An arginine on a helix, with acidic and hydroxyl-bearing residues close by, marked this site on small ribosomal subunit protein bS6 from Verrucomicrobiota. The binder was a nanobody (VHH), numbered sequentially here, as is the target, without an antibody numbering scheme.

Target: MHTKTYKASFILDTHNYNQPTETIIERLKTVITSIQGEILNVLDMGDKALSRVTKQKFTSGRYVQIDIKGPGSIPQVLKEKLRLDKTINRILIETI

Starting nanobody: EVQLVESGGGLVQAGGSLRLSCVASGISSKLPFAAWYRQPPGNERDWVATIVSKKPYLADSVKGRFTVSRDNAKNTLYLQMNSLEPEDTATYYCWDFTENIWGQGTLVTVSS

The predicted pose of the binder on its target:
Amino acid sequence: MHTKTYKASFILDTHNYNQPTETIIERLKTVITSIQGEILNVLDMGDKALSRVTKQKFTSGRYVQIDIKGPGSIPQVLKEKLRLDKTINRILIETI
Amino acid sequence: EVQLVESGGGLVQAGGSLRLSCVASGISSKLPFAAWYRQPPGNERDWVATIVSKKPYLADSVKGRFTVSRDNAKNTLYLQMNSLEPEDTATYYCWDFTENIWGQGTLVTVSS
């Protein structure tokens, strides 16, 4: 058995492209399932002040975490499929 | 190389209808994640509609009047526009999120 559990953290740009957050989240879920990822949990954390954000550029970035169970290829393939998507500012994937 | 071509624009009276098409072409052309945007004269592009798999999403300003759909066999995204108003006058663009590619646009002019 070579499935792993991941926590994928996303910072979404909901201002420059005027898309509702839900359309971006649904796109993320569709991409994840298309690469054999099983969605375990979705947490929309809303706009978040990073410790640097109280002094920083992002006043409205939307933070979303998705817990994923799937093959070891998930981190590489997920990042590649989202590489050009301008509505996603940052992707961090941790094995847990 | 993927290209997007919009068509179906034109001049129409207020209250009328138009259907726009966005055809994807190229070696691996698909429209799994695509959206319609519009740019009114002298203004910035604004989001109109997105389809994710089979779920449509529409901007509040066009809900009840516009419908977005996709024909996967033809690699075509549609925007059905009903009850058109002069404020809908714009160049309409298709955007493919996966390839980050825009079409060249199709002009819609709604006269009063």
């Amino acid at each position: 058995m070579h499935t792993k559990t991941y926590k994928a953290s996303f910072i979404l740009d909901t201002h420059n492209y005027n898309q509702p957050t839900e359309t971006i989240i649904e796109r993320l879920k569709t991409v994840i399932t298309s690469i054999q990822g099983e969605i375990l949990n979705v947490l929309d954390m809303g706009d978040k002040a990073l410790s640097r954000v109280t002094k920083q550029k992002f006043t409205s970035g939307r933070y979303v975490q998705i817990d994923i169970k799937g093959p070891g290829s998930i981190p590489q393939v997920l990042k590649e499929k989202l590489r050009l998507d301008k509505t996603i500012n940052r992707i961090l994937i941790e094995t847990i | 190389e993927v290209q997007l071509v919009e068509s179906g624009g034109g001049l129409v009276q207020a209250g009328g209808s138009l259907r726009l098409s966005c055809v994807a072409s190229g070696i691996s052309s698909k429209l799994p994640f695509a959206a319609w945007y519009r740019q009114p004269p002298g203004n910035e592009r604004d989001w109109v509609a997105t389809i994710v798999s089979k779920k449509p999403y529409l901007a509040d300003s066009v809900k009840g009047r516009f419908t977005v759909s996709r024909d996967n066999a033809k690699n075509t995204l549609y925007l059905q526009m009903n009850s058109l108003e002069p404020e809908d006058t714009a160049t309409y663009y298709c955007w493919d999120f996966t390839e980050n590619i825009w079409g060249q646009g199709t002009l819609v002019t709604v006269s009063s």

All structures and binding effects were evaluated by computation, and none was measured. The site comprised helical residues (Glu22, Thr23, Glu26, Arg27, Thr30, Val31 and Lys81) and two loop stretches (Tyr17 to Pro20 and Leu84 to Thr87). Swaps were made in the nanobody, and each design was compared with the reference, the best design up to that point.

## Design 1: T50I

Binder Thr50, in CDR2, only grazed target Gln19 and Thr23. The predicted effect of T50I was a large loss of binding. The variant had no reliable pose, but a larger side chain without a hydroxyl may have suited these polar neighbours poorly.

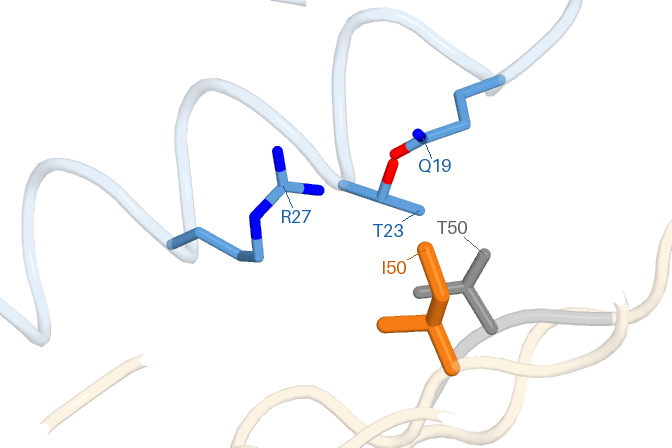
T50I beside Gln19, Thr23 and Arg27, with the old side chain gray, the new one orange and target residues blue. The close-ups each come from a single predicted structure, whose polar contacts are dashed; only those that persist from model to model count as bonds in the text.

## Design 2: K55R, Y57K and W95S

Binder Lys55 had no steady contact, Tyr57 lay against target Glu22 and Thr23, and Trp95 rested on target Tyr17, Lys86 and Thr87. Together, K55R, Y57K and W95S were expected to lower affinity sharply. No dependable pose emerged. Losing both aromatic rings was a plausible cause, though no swap could be blamed individually.

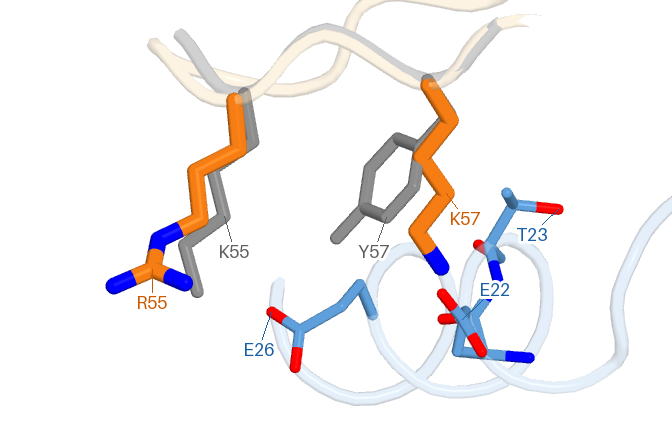
Y57K and K55R laid onto the earlier pose, with Glu22, Thr23 and Glu26.

## Design 3: F33M

Binder Phe33, in CDR1, packed against target Arg27, Thr30 and Val31. Following F33M, predicted affinity fell far below that of the reference. The placement was uncertain, and a flexible, nonpolar chain may have lost the ring's fit without offering strong hydrogen bonds in exchange.

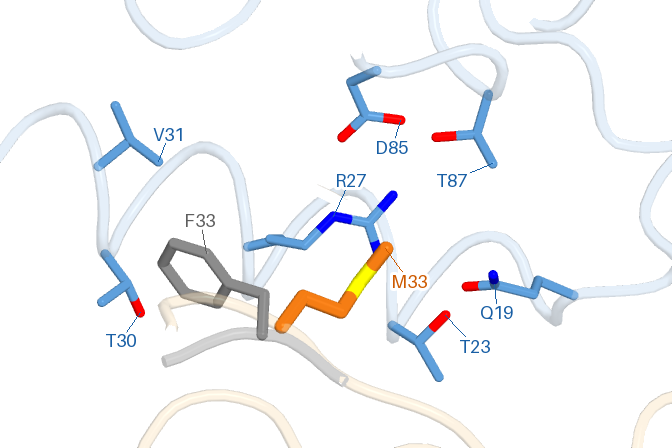
F33M laid onto the earlier pose, with nearby residues including Arg27, Thr30 and Val31.

## Design 4: T50P

T50P replaced the binder threonine that brushed target Gln19 and Thr23. Its modelled effect was to reduce binding greatly, and no trustworthy pose was found. Like isoleucine, proline lacks the hydroxyl, and it may also have distorted the backbone.

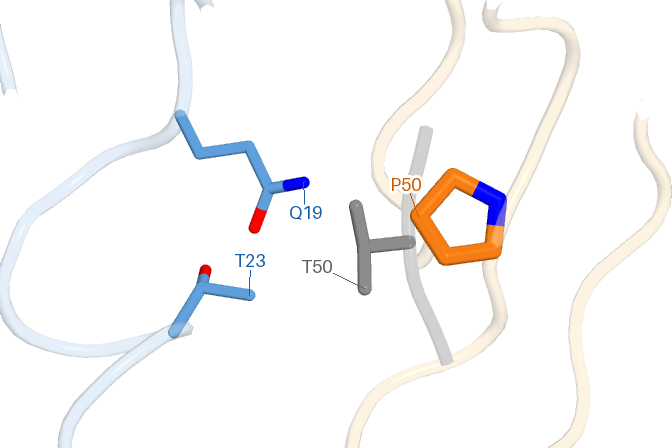
T50P with Gln19 and Thr23.

## Design 5: F33Y

F33Y added a hydroxyl to the binder ring that lay on target Arg27, Thr30 and Val31. This swap was expected to weaken affinity severely. The complex could not be placed reliably, so it was only an inference that the ring's tip had no room for another atom.

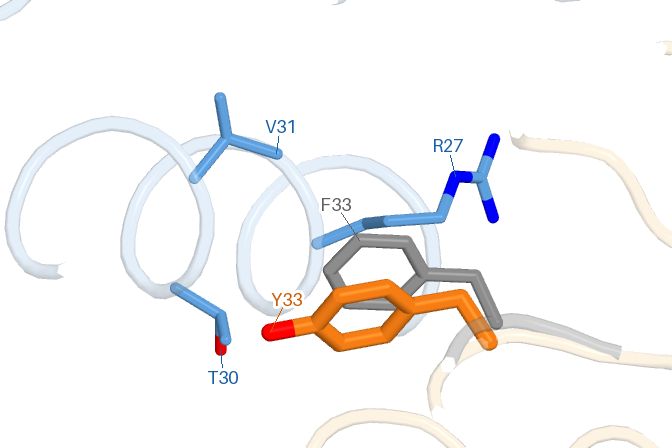
F33Y laid onto the earlier pose, with Arg27, Thr30 and Val31.

## Design 6: Y57E

Binder Tyr57, in CDR2, covered target Glu22 and Thr23. After Y57E, computed affinity dropped steeply, with no credible pose. The swap removed a ring and probably brought a negative charge close to target Glu22 and Glu26.

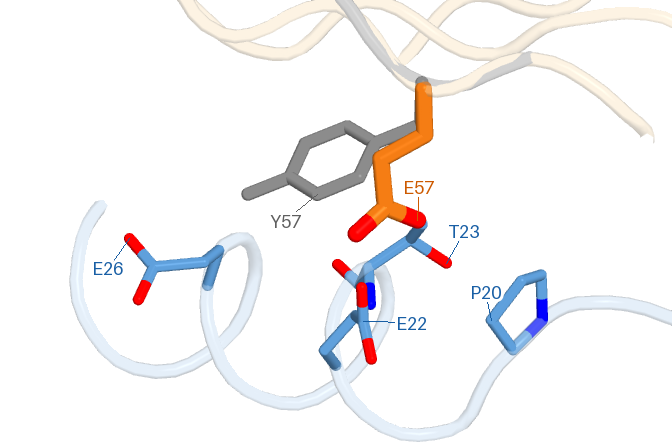
Y57E laid onto the earlier pose, with Pro20, Glu22, Thr23 and Glu26.

## Design 7: Y57F

Y57F removed only the hydroxyl from the binder ring on target Glu22 and Thr23. The variant was predicted to improve binding and became the reference. Phe57 kept those contacts and reached target Glu26, while binder Trp47 gained packing on Thr23 and binder Lys55 on Glu26. Without its hydroxyl, the ring may have settled closer to the helix.

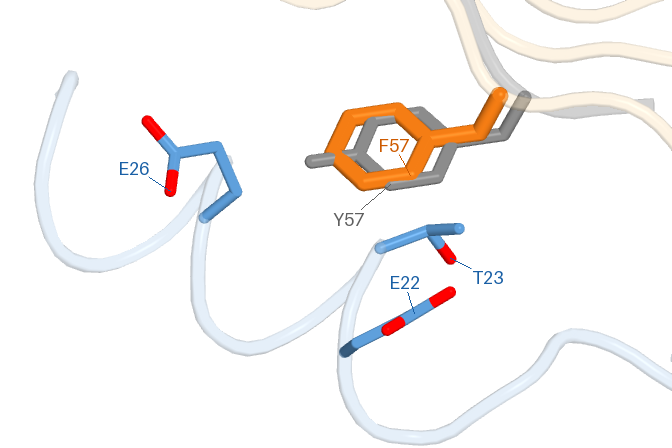
Y57F with Glu22, Thr23 and Glu26.

## Design 8: F33Y, F57E and F97Y

Binder Phe33 contacted target Arg27, Thr30 and Val31, Phe57 contacted Glu22, Thr23 and Glu26, and Phe97 contacted Gln19 and Arg27. Combining F33Y, F57E and F97Y was expected to lower affinity drastically. The pose was unresolved. Tyr33 and Glu57 had each fared badly alone, so this design said little about Tyr97.

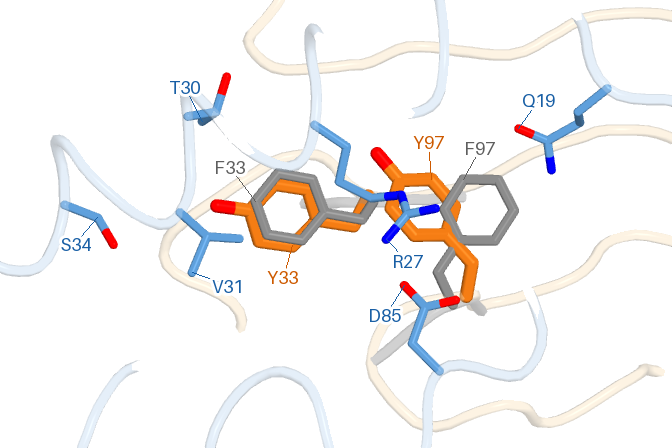
F97Y and F33Y laid onto the earlier pose, with residues including Gln19, Arg27, Thr30 and Val31.

## Design 9: N100L

Binder Asn100, in CDR3, sat against target Leu84 and Lys86. With N100L, predicted affinity decreased by a wide margin, and no convincing pose remained. Despite the neighbouring leucine, this spot may have needed a polar side chain.

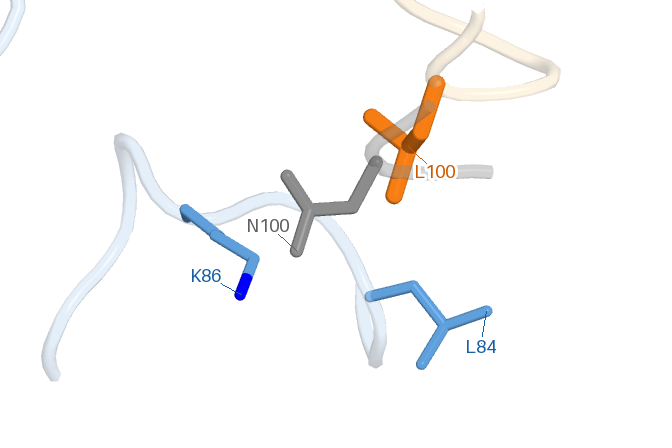
N100L with Leu84 and Lys86.

## Design 10: N100F

N100F put a ring in place of the binder amide beside target Leu84 and Lys86. The computed effect was much weaker binding, again without a reliable pose. Both hydrophobic replacements had fared alike, suggesting that asparagine's polarity or backbone preferences mattered.

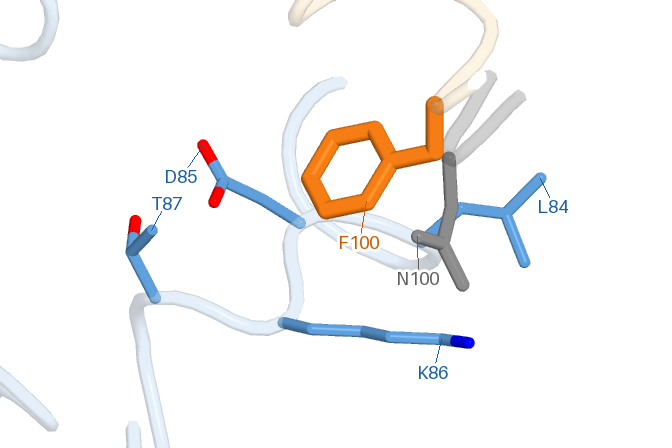
N100F with Leu84, Asp85, Lys86 and Thr87.

## Design 11: A35S, S53T and F97Y

Binder Ala35 had no steady contact, Ser53 skimmed target Thr30, and Phe97 packed against target Gln19 and Arg27. A35S, S53T and F97Y together were expected to raise affinity, and all were carried into the reference.

Ser35 formed a hydrogen bond to Gln19, Thr53 still only skimmed Thr30, and Tyr97 lay on Arg27 and target Asp85. Binder Thr50 gained packing on target Thr23, while binder Trp95 lost target Lys86. The new hydrogen bond may have helped, but no swap's contribution was isolated.

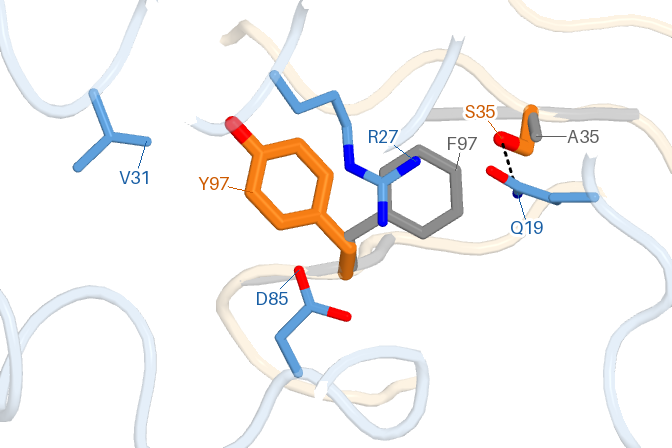
F97Y and A35S with Gln19, Arg27, Val31 and Asp85.

## Design 12: V52Q

In the reference, binder Val52 in CDR2 rested on target Glu26. Following V52Q, modelled affinity decreased. Gln52 packed on target Arg27 and hydrogen-bonded to it and to the backbone of Thr23, but neither it nor binder Lys55 packed on Glu26 any longer. The new bonds apparently did not repay the lost packing and the cost of burying an amide.

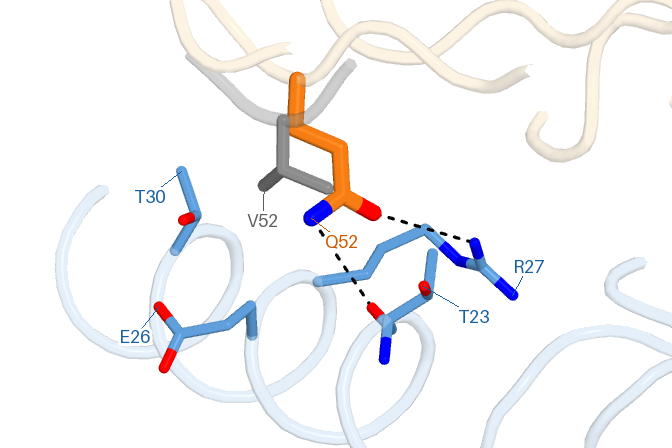
V52Q with Thr23, Glu26, Arg27 and Thr30.

## Design 13: Y97L

Binder Tyr97, in CDR3, contacted target Arg27 and Asp85. Y97L was predicted to improve binding and was kept in the reference. Leu97 retained only Arg27, while binder Trp95 regained target Lys86. The smaller side chain may have covered the arginine's aliphatic stem adequately while letting the tryptophan settle back.

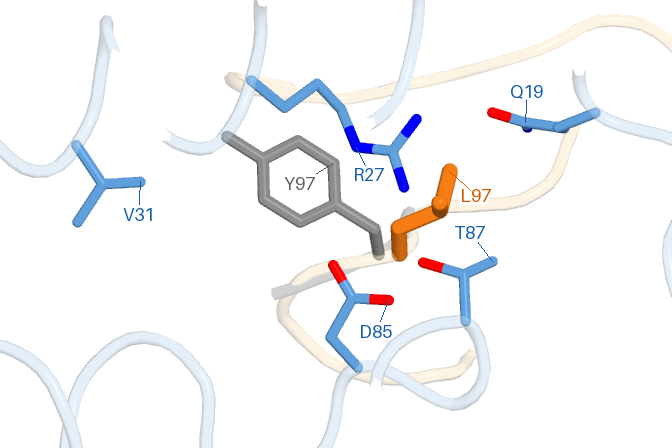
Y97L with Gln19, Arg27, Val31, Asp85 and Thr87.

## Design 14: F33Q

F33Q put an amide where the binder ring met target Arg27, Thr30 and Val31. It was expected to leave affinity about the same, and the reference stayed unchanged.

The pose shifted, and Gln33 hydrogen-bonded to target Tyr17, Gln19 and Arg27. Binder Val52 gained packing on target Thr23, and binder Thr53 bonded to Thr30. However, binder Tyr37 lost its packing and backbone bond with Tyr17, and binder Asp46 lost its bond to target Asn18. Unlike methionine or tyrosine, glutamine seemed to support an alternative arrangement whose gains balanced its losses.

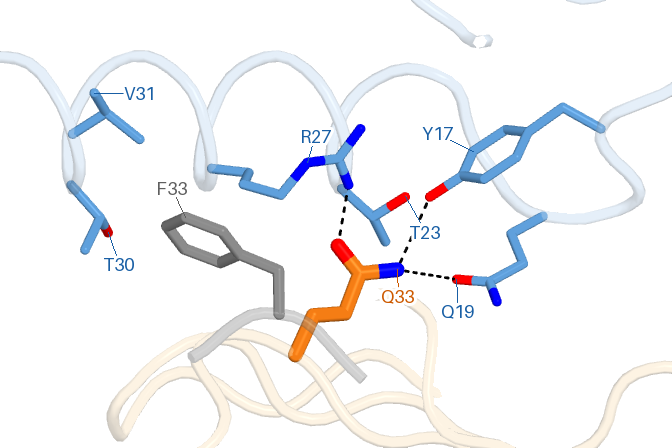
F33Q with Tyr17, Gln19, Thr23, Arg27, Thr30 and Val31.

## Design 15: P32I

Binder Pro32, in CDR1, had no steady contact with the target. Following P32I, predicted affinity increased, and this design became the reference. Ile32 made no steady contact either, though binder Trp102 gained packing on target Tyr17. The local contacts did not explain the gain, which may have come from a change in loop shape.

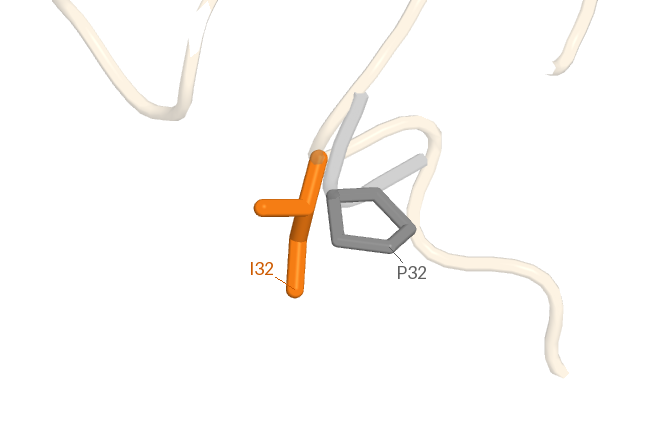
P32I, with no target residue close enough to be drawn.

## Design 16: F57G

F57G removed the binder side chain that spanned target Glu22, Thr23 and Glu26. The modelled effect was a large reduction in binding, with no dependable pose. Since glycine adds no charge, the result suggested that the ring's packing itself mattered.

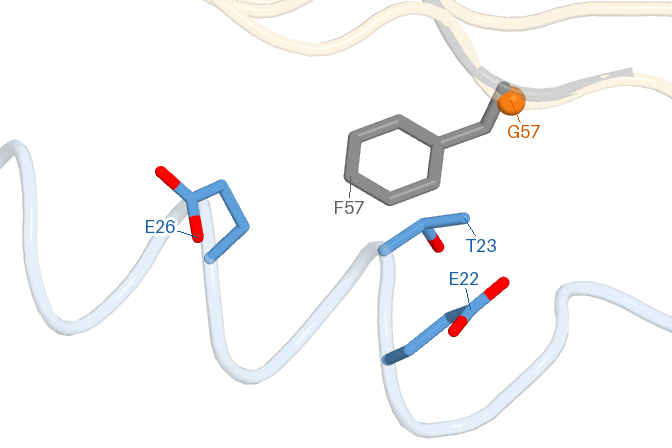
F57G laid onto the earlier pose, with Glu22, Thr23 and Glu26.

## What the predictions favored

The best design overall was design 15, carrying P32I, A35S, S53T, Y57F and F97L relative to the start. It was predicted to bind far better than the starting nanobody, with a confidently modelled interface.

Final nanobody: EVQLVESGGGLVQAGGSLRLSCVASGISSKLIFASWYRQPPGNERDWVATIVTKKPFLADSVKGRFTVSRDNAKNTLYLQMNSLEPEDTATYYCWDLTENIWGQGTLVTVSS

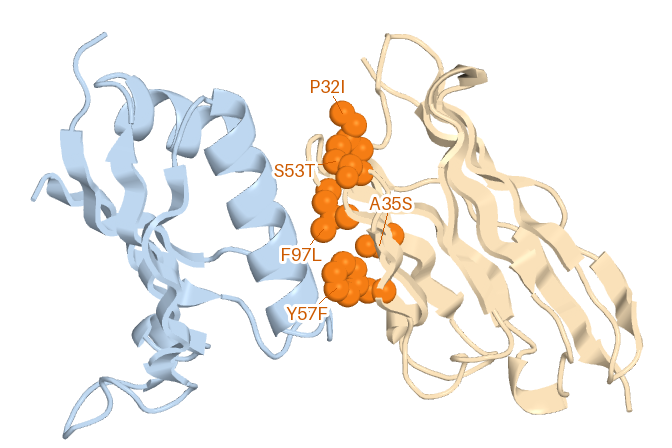
The final complex, with the target pale blue, the binder pale orange and side chains that differ from the start as orange spheres.

Along the target helix, the predictions favored closely fitting nonpolar side chains from the binder: Phe57 over Glu22, Thr23 and Glu26, Val52 on Glu26 and Arg27, Leu97 on Arg27, and Phe33 across Arg27, Thr30 and Val31. Glutamine was a comparable option at 33, in a shifted pose. Binder Lys55 added a salt bridge to Glu26.

Target Gln19 was best served by hydroxyls, with hydrogen bonds from binder Ser35, Tyr37 and Thr50. Binder aromatics covered the loops, although none was swapped on its own: Tyr37, Trp95 and Trp102 met Tyr17, Trp95 also met Lys86 and Thr87, and Trp47 lay on Gln19 and Pro20. Beside target Leu84 and Lys86, the small, polar Asn100 was preferred, and away from the interface isoleucine was favored over proline at binder position 32.

The predictions disfavored glutamate or glycine at binder position 57, methionine or tyrosine at 33, isoleucine or proline at 50, glutamine at 52, and leucine or phenylalanine at 100. Tyrosine also did less well than phenylalanine at 57 and leucine at 97.